Q: The target is a bacterial glycosyltransferase family 2 protein, with this sequence: MAAVAAAQLLDPAGHAQPCAWQLPGVRASLAGALFLHRRFVVQSGGALTRRVGWAQSSAMFVRRSAAREIGYLDPDFFVYSDETDFCKRLGDAGFHTLYVPMARAIHHEQLSTDRSAGAHRVVEFHRNRDLYMRKHHGPVAAALVRGLTALSYLPRALAALMLSGHDPRWYLLHARKALLPRGEGLREPAGG

The starting binder is this nanobody: QVQLQESGGGLVQPGGSLRLSCAASGSTFSESLVGWYRQAPGKQREPVAISSPDGTTQYAEPVKGRFTISRDNAQNKVYLQMNSLKPEDTAVYYCWLFDFDGAAFSWGQGTQVTVSS

Co-folded model of the target and the binder:
């Protein structure tokens, strides 16, 4: 039974954007570390409705009765991986996430480039990725994903030495926080 | 299969308004994703508007602020109010529905909208 319809996202110029992916896991992380994620992880594309792992929230249209059955979003996730966990739990309950390319939506990115919280966003992103892996796949798989994700950022850091507008230290921060997702994220305000 | 029938199209001058309606058959309309797309001659189908069961709406950028999608779950109808029409809005307008229970996408026969002076 379908619980999620993932529309094809279009940018404002009308070009298709990736909007659905295989669920996170060791194999998906390996594909990412080998820079093969477009071939093996991205699942949006083509003309036919089909099952996918999860969808970006702006593309996601959810059957409310299915969301109620699994208890909605898990509040342990903050900002990142909440829709991924949601789609995983729906799948575990016997529902499907479907990519429906005939349904099209315009992506209006509103969270794009605020750098004032940048390092805190890096921490939050990797902490929630790790939480997802620990919750759904256990500590060994989570550790593998931490290592693979960290390794995927090292070539990006080296390439950034050659590219204008890229800071290698940003990618090294990602590698460090992918391996050891510790520190202050977005949820931990002072006094709070 | 859900059956869809559009109506309300026609010829209108630039700056004018039209209200399209779409009647749907089927018991799951209130839980279905519905929307409109349009196709001008020789062009690819393009999105216009989406209405989800929870009441959220989305619009394509060329029509944002001018078109309004609405739904009447009691009557199994979806509407498209089109204001400030431009010649570029000339197209056949199709309503569509995605039924979660059947995992099925349905669309109607279309209604012609022509905007010319």
């Amino acid at each position: 039974m379908a619980a999620v319809a993932a529309a094809q996202l279009l940018d404002p110029a009308g070009h298709a954007q990736p909007c659905a992916w295989q669920l996170p896991g060791v194999r998906a992380s390996l594909a990412g570390a080998l820079f093969l994620h477009r071939r093996f992880v991205v699942q949006s594309g083509g003309a036919l409705t089909r099952r996918v792992g999860w969808a970006q929230s702006s593309a996601m249209f959810v059957r409310r009765s299915a969301a109620r059955e699994i208890g909605y979003l898990d509040p342990d996730f903050f900002v990142y991986s909440d829709e991924t966990d949601f789609c995983k739990r729906l799948g575990d309950a016997g529902f499907h996430t479907l990519y429906v390319p005939m349904a099209r939506a315009i992506h209006h990115e509103q969270l794009s480039t605020d750098r004032s919280a940048g390092a805190h966003r890096v921490v939050e992103f990797h902490r929630n990725r790790d939480l997802y892996m620990r919750k759904h796949h256990g500590p060994v798989a989570a550790a593998l994903v931490r290592g693979l994700t960290a390794l995927s950022y090292l070539p990006r850091a080296l390439a950034a030495l050659m590219l204008s507008g890229h800071d290698p230290r940003w990618y090294l921060l990602h590698a460090r926080k992918a391996l050891l997702p510790r520190g202050e994220g977005l949820r931990e305000p002072a006094g709070g | 299969q859900v059956q869809l029938q559009e109506s309300g199209g026609g010829l209108v001058q630039p700056g004018g308004s039209l209200r399209l309606s779409c009647a749907a058959s089927g018991s799951t309309f209130s839980e279905s994703l519905v929307g409109w797309y349009r196709q001008a001659p020789g062009k690819q189908r393009e999105p216009v508007a989406i209405s989800s069961p929870d009441g959220t709406t989305q619009y394509a950028e060329p029509v944002k602020g001018r078109f309004t999608i609405s739904r009447d779950n009691a009557q199994n109808k979806v509407y498209l109010q089109m204001n400030s029409l431009k010649p570029e809005d000339t197209a056949v307008y199709y309503c569509w529905l995605f039924d979660f229970d059947g995992a099925a996408f349905s669309w109607g026969q279309g209604t012609q909208v022509t905007v010319s002076s």

How does it sit on the target?

A: Numbering each chain sequentially, without an antibody scheme, the binder's CDR3 lays F100 against target residues A2 to A5 and R63, while W96, F98 and F105 cover the target's A5, V100, M102 and A103. L33 in CDR1 and I50 and S52 in CDR2 gather around target F61, and the binder's E31 and D101 form salt bridges with target R63. All structures and binding effects here are model predictions, so experiments might show something different.

Q: Is Y to W at position 59, with F to Y at position 100, expected to increase affinity?

A: Yes, a large increase is expected. Y100 keeps the old ring's packing and adds a hydrogen bond to the backbone of target F61. Position 59, in CDR2, has no stable target contact before or after. The new hydroxyl is a plausible cause, though neither mutation is isolated. This candidate becomes the template, the design that further mutations build on.

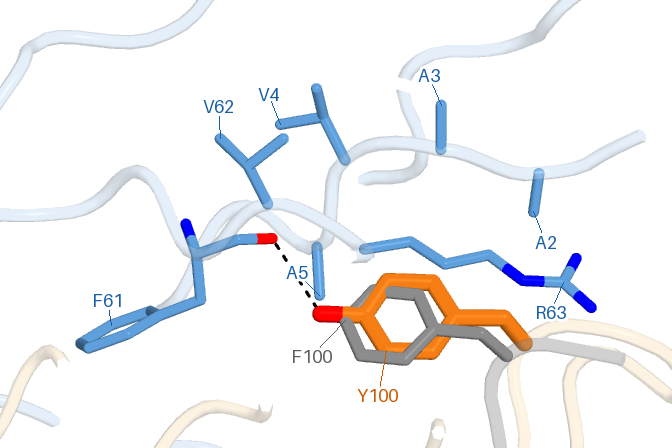
F to Y at position 100, with the old side chain gray, the new one orange, and target residues including A2 to A5, F61 and R63 blue. These views use one predicted model apiece and draw its polar contacts as dashes; the text follows the consensus of the predictions, so the two can differ.

Q: How is S to G at position 52 predicted to fare against the template?

A: It fares better and is carried forward. Glycine only grazes target F61, where serine packed, but binder T56 now meets that ring, and D54 rests against target V62 and hydrogen-bonds to its backbone. Binder P47 loses target I106. Removing the side chain may let CDR2 settle closer.

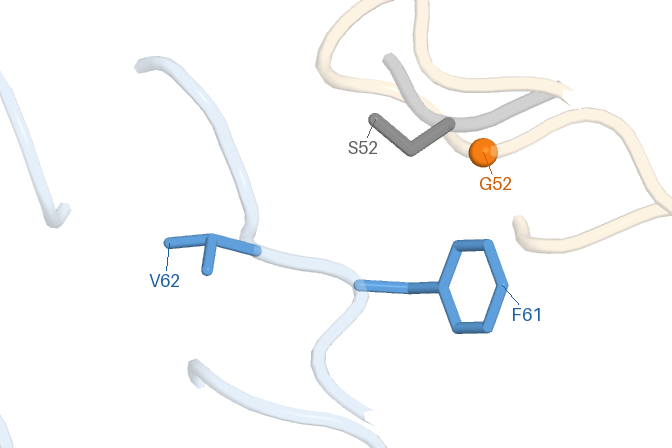
S to G at position 52, beside target F61 and V62.

Q: Does Q to Y at position 58 give tighter or looser predicted binding?

A: Neither; it does about as well, so the template stands. This CDR2 residue trades a hydrogen bond to the backbone of target S58 for one to that of I106, keeping A105 but leaving F61. Binder P53 gains target R63. The gains and losses seem to cancel.

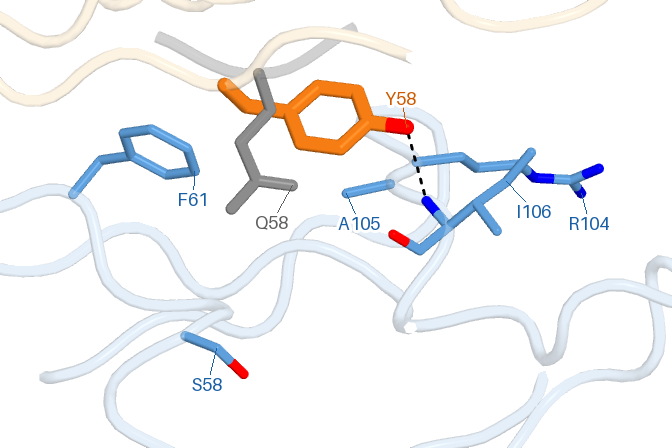
Q to Y at position 58, near target S58, F61, A105 and I106.

Q: What is the predicted consequence of Y to M at position 100 with F to K at position 105?

A: Decline. Methionine still covers target A2 to A5 but loses R63 and the bond to F61. Lysine keeps target M102 but gives up V100 and A103, nonpolar residues probably better matched by a ring. Either mutation could be responsible, and neither is kept.

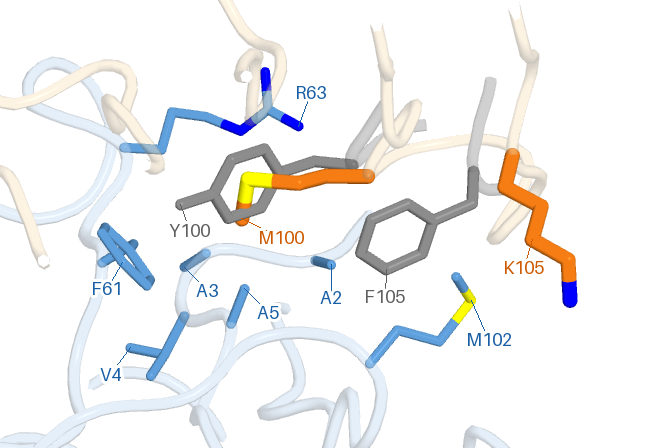
Y to M at position 100 and F to K at position 105, with target A2 to A5, F61, R63 and M102.

Q: Should L to V at position 33, with F to L at position 98, make it bind less or more avidly?

A: Much less avidly, by prediction. In the template, L33 touches target F61, and F98 lies against target A5, T49, L98 and V100. Smaller side chains might underfill these spaces, but the candidate cannot be placed reliably enough to tell.

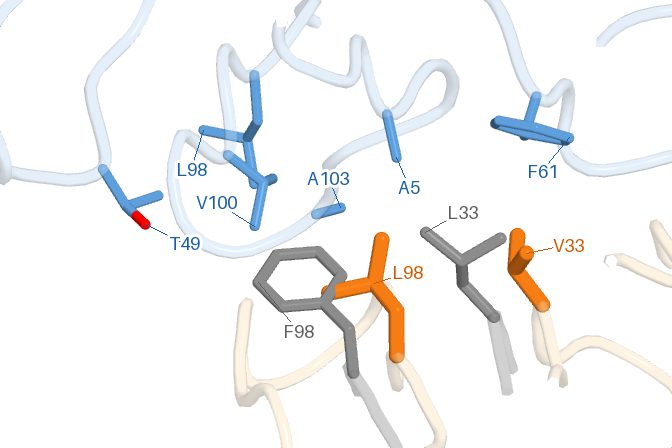
L to V at position 33 and F to L at position 98, with target A5, T49, F61, L98 and V100.

Q: Is D to S at position 54, with Y to W at position 100, favourable for binding?

A: No, it is predicted to be strongly unfavourable. Serine loses aspartate's packing and hydrogen bond at target V62 and only brushes R64. Tryptophan keeps tyrosine's packing and reaches target V62, but lacks the bond to F61. A larger ring apparently cannot offset these losses.

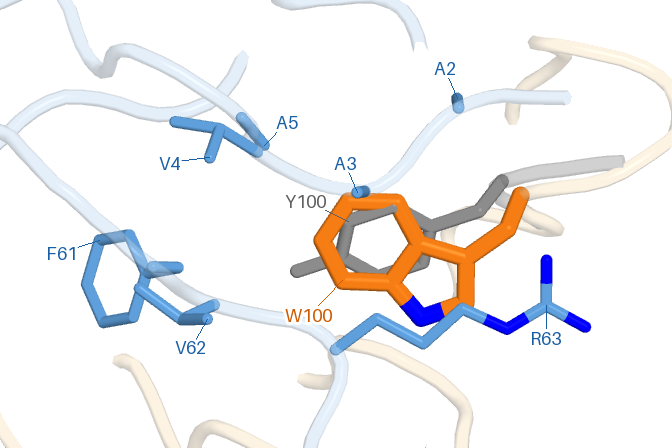
Y to W at position 100, against target A2 to A5 and F61 to R63.

Q: Is E to P at position 31, with Q to Y at position 58, expected to raise affinity?

A: Yes, an increase is expected, and both join the template. Proline packs against target R63 in place of the salt bridge. Y58 lies against target A105 and I106 and bonds to the I106 backbone. Binder P47 and P53 gain target I106 and R63 respectively, while D54 loses its hydrogen bond. Since Y58 alone is neutral, proline seems to matter, by itself or with Y58, perhaps by stiffening CDR1.

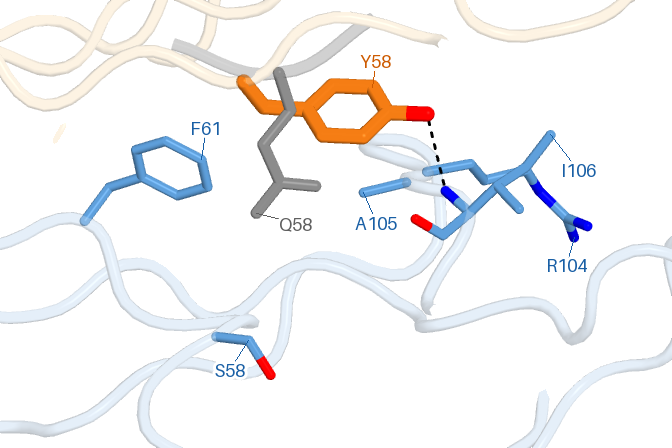
Q to Y at position 58, beside target S58, F61 and R104 to I106.

Q: How does G to R at position 52, with D to F at position 54, fare in the predictions?

A: It fares far worse, with no dependable binding arrangement. The template's G52 sits just off target F61, and D54 rests on target V62. Bulky replacements may crowd that close approach.

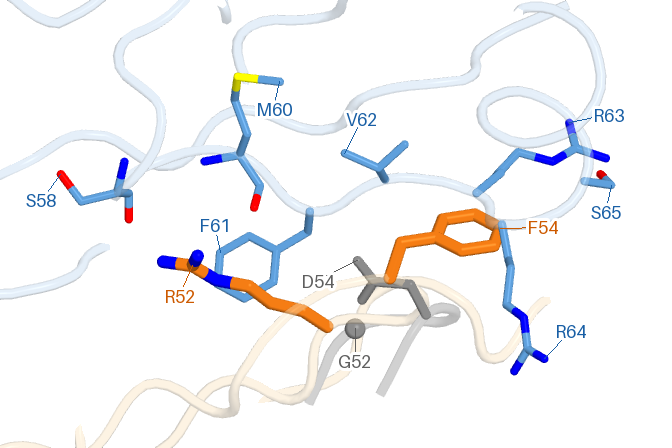
G to R at position 52 and D to F at position 54, overlaid on the template's pose near target M60 to S65.

Q: Is modelled binding tighter or looser with I to V at position 50 and P to I at position 53?

A: Much looser. The template's I50 meets target F61 and its P53 meets target R63. Valine has less reach, and removing proline could reshape CDR2, but the candidate's placement is too uncertain to confirm either idea.

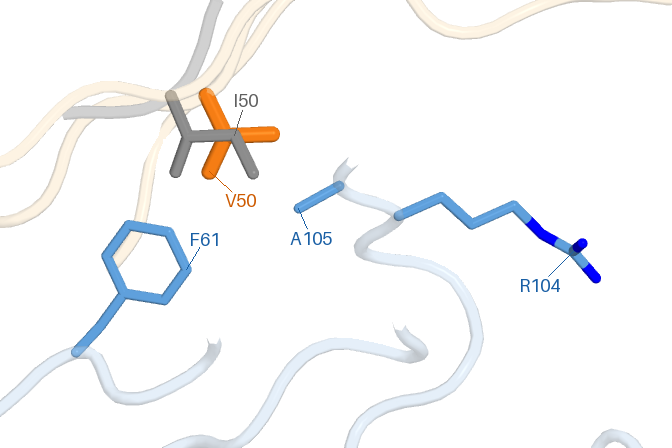
I to V at position 50, with target F61, R104 and A105.

Q: Briefly, what is the computed effect of Y to F at both positions 58 and 100?

A: A steep decline. Both rings still pack on the target, but the hydrogen bonds to its I106 and F61 backbones disappear. Binder P47, P53 and F105 also lose contacts. As only the hydroxyls are removed, at least one appears important, perhaps for holding its ring in place.

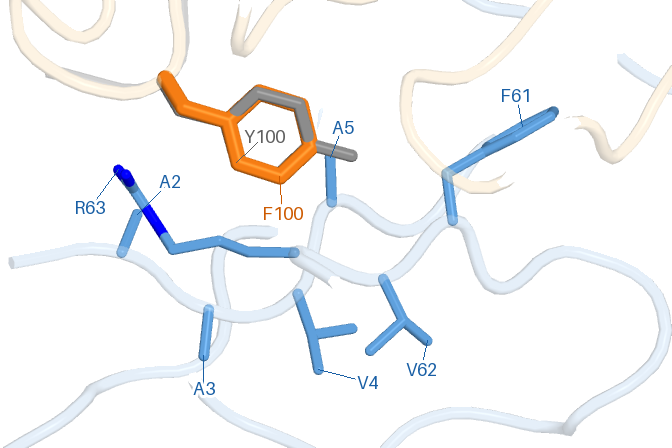
Y to F at position 100, among target A2 to A5 and F61 to R63.

Q: With P to R at position 31 and Y to Q at position 58, is it predicted to bind less or more avidly?

A: Far less avidly. Arginine brings a positive charge close to target R63, where proline packed. Glutamine leaves target I106 and bonds to the backbone of target S58 again. Given the earlier tie between Q and Y, repulsion is the likelier cause, though both mutations may contribute.

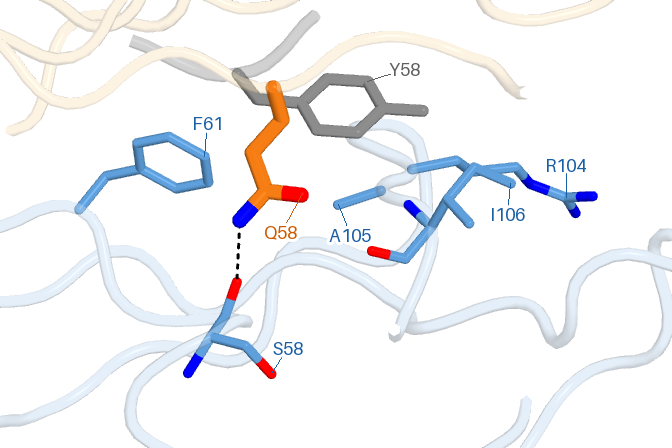
Y to Q at position 58, near target S58, F61, A105 and I106.

Q: Would Y to L at position 58, with F to E at position 105, be favourable?

A: No, the prediction is very unfavourable. Leucine touches target F61 and A105 but loses both the packing and the bond at I106. Glutamate retains only M102 of the target patch under F105, where a charge is probably costly. Binder Y100 also slips off target R63.

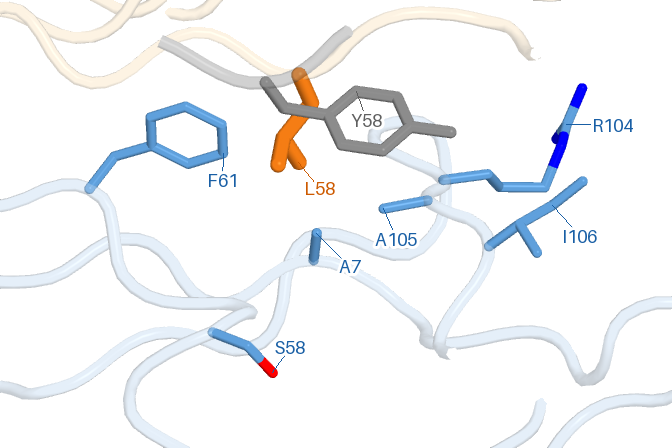
Y to L at position 58, with target F61, A105 and I106.

Q: Is F to Y at position 98 expected to increase affinity?

A: No; a large decrease is expected, and no clear docking emerges. The binder's F98 occupies a mostly nonpolar site formed by target A5, T49, L98 and V100. An added hydroxyl may find neither room nor a hydrogen-bond partner there.

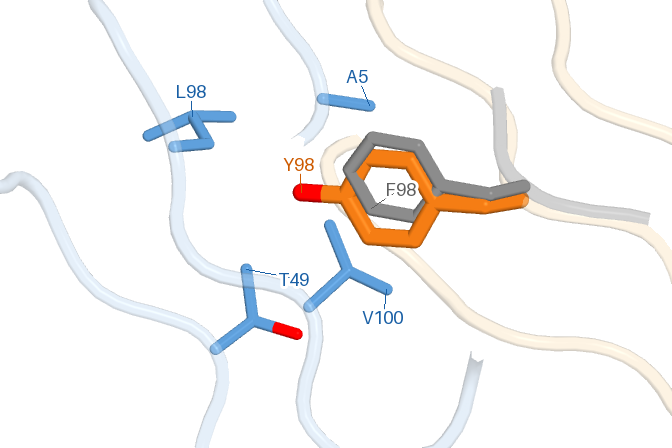
F to Y at position 98, overlaid on the template's pose among target A5, T49, L98 and V100.

Q: How is F to E at position 105 predicted to fare by itself?

A: It fares far worse, so this mutation is harmful even with Y58 intact. Its new contacts are uncertain, but the ring it removes covers target V100, M102 and A103, which would offer a carboxylate little in return for shedding water.

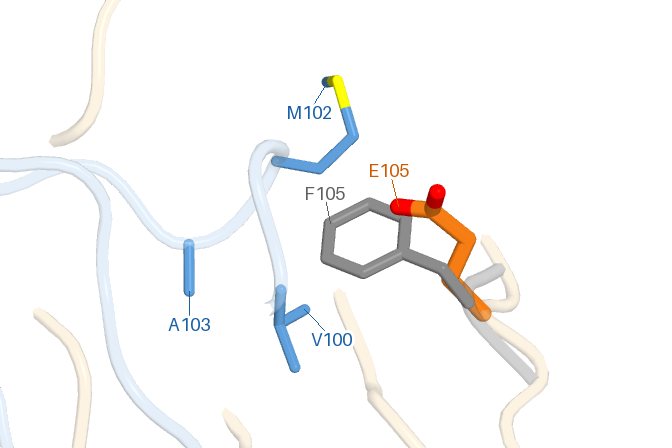
F to E at position 105, beside target V100, M102 and A103.

Q: Does F to W at position 98, with F to Y at position 105, tighten or loosen predicted binding?

A: It loosens it greatly, leaving no trustworthy arrangement to inspect. Both template phenylalanines press on the nonpolar surface around target V100. Being aromatic is apparently not enough: extra bulk, extra polarity or both may spoil the fit.

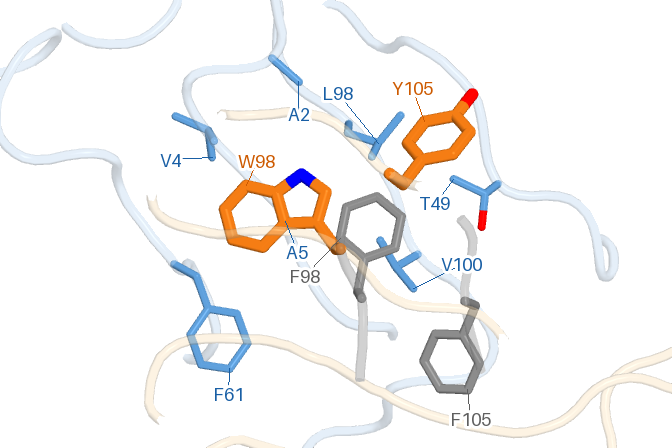
F to W at position 98 and F to Y at position 105, with target A5, T49, L98 and V100.

Q: In short, what is the modelled consequence of L to I at position 33 with Y to W at position 100?

A: A large decline. Isoleucine touches target F61 as leucine did. Tryptophan gains packing on target F61 and V62 but loses A2, A3 and the backbone bond. Binder P31 and P53 leave target R63, and Y58 switches its bond from target I106 to S58. The bigger ring may displace the binder, though isoleucine could share the blame.

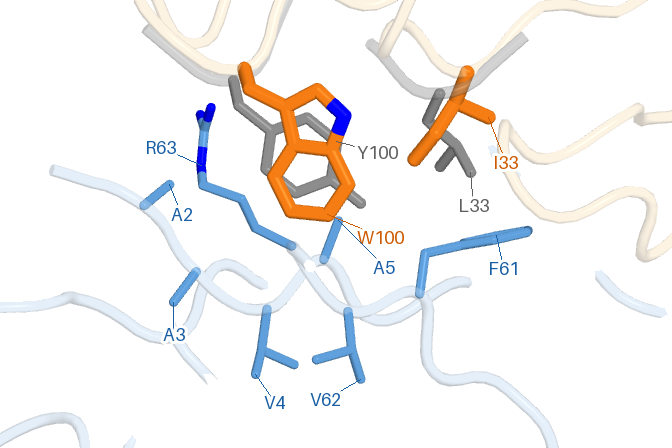
L to I at position 33 and Y to W at position 100, with target A2 to A5 and F61 to R63.

Q: Should G to V at position 52 make it bind less or more avidly?

A: Far less avidly, according to the prediction, and with no settled placement. Glycine only skims target F61, and a branched side chain might push CDR2 away. That would fit glycine's advantage over serine and the poor showing of the candidate with arginine here.

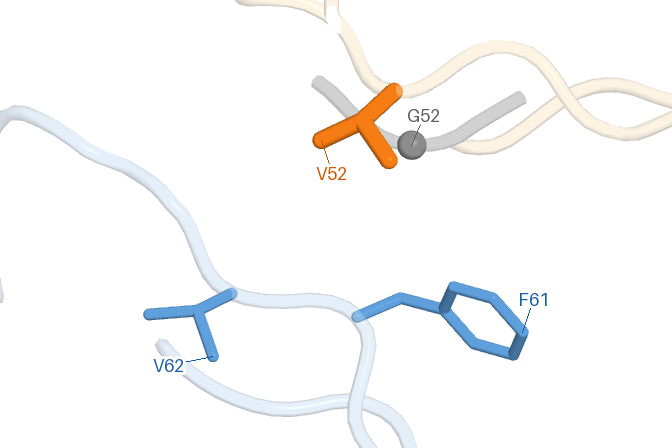
G to V at position 52, next to target F61 and V62.

Q: Which design comes out best overall?

A: The current template: QVQLQESGGGLVQPGGSLRLSCAASGSTFSPSLVGWYRQAPGKQREPVAISGPDGTTYWAEPVKGRFTISRDNAQNKVYLQMNSLKPEDTAVYYCWLFDYDGAAFSWGQGTQVTVSS

It carries E to P at position 31, S to G at position 52, Q to Y at position 58, Y to W at position 59 and F to Y at position 100. It is predicted to bind far better than the starting design, with moderate confidence in the modelled interface.

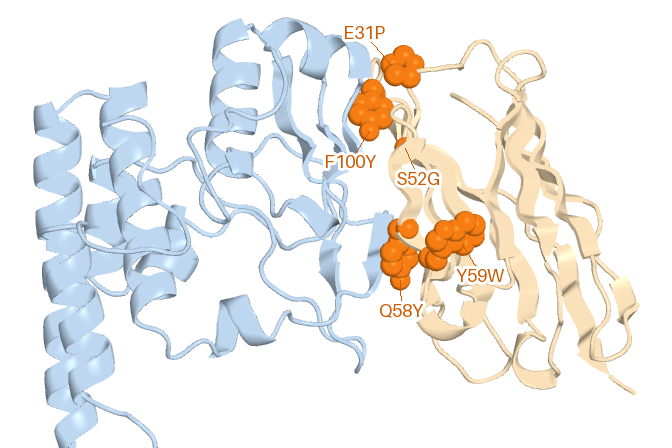
The whole final complex, with the target pale blue, the binder pale orange and the mutated side chains as orange spheres.

Q: What does this target want from a binder?

A: The predictions favour close nonpolar packing, supported by hydrogen bonds to the target's backbone. On the binder, that means phenylalanine at positions 98 and 105 for the surface around target V100, and tyrosine at positions 100 and 58 to reach the backbone of target F61 and I106. They favour glycine at position 52, with L33 and I50 retained against target F61. Beside target R63, they favour proline at position 31, at least alongside Y58, while D101 supplies a salt bridge.

They argue against bulk at position 52, a hydroxyl at 98 and a negative charge at 105. From paired mutations only, they also discourage a positive charge at 31 or 105, resizing F98 and replacing Y100.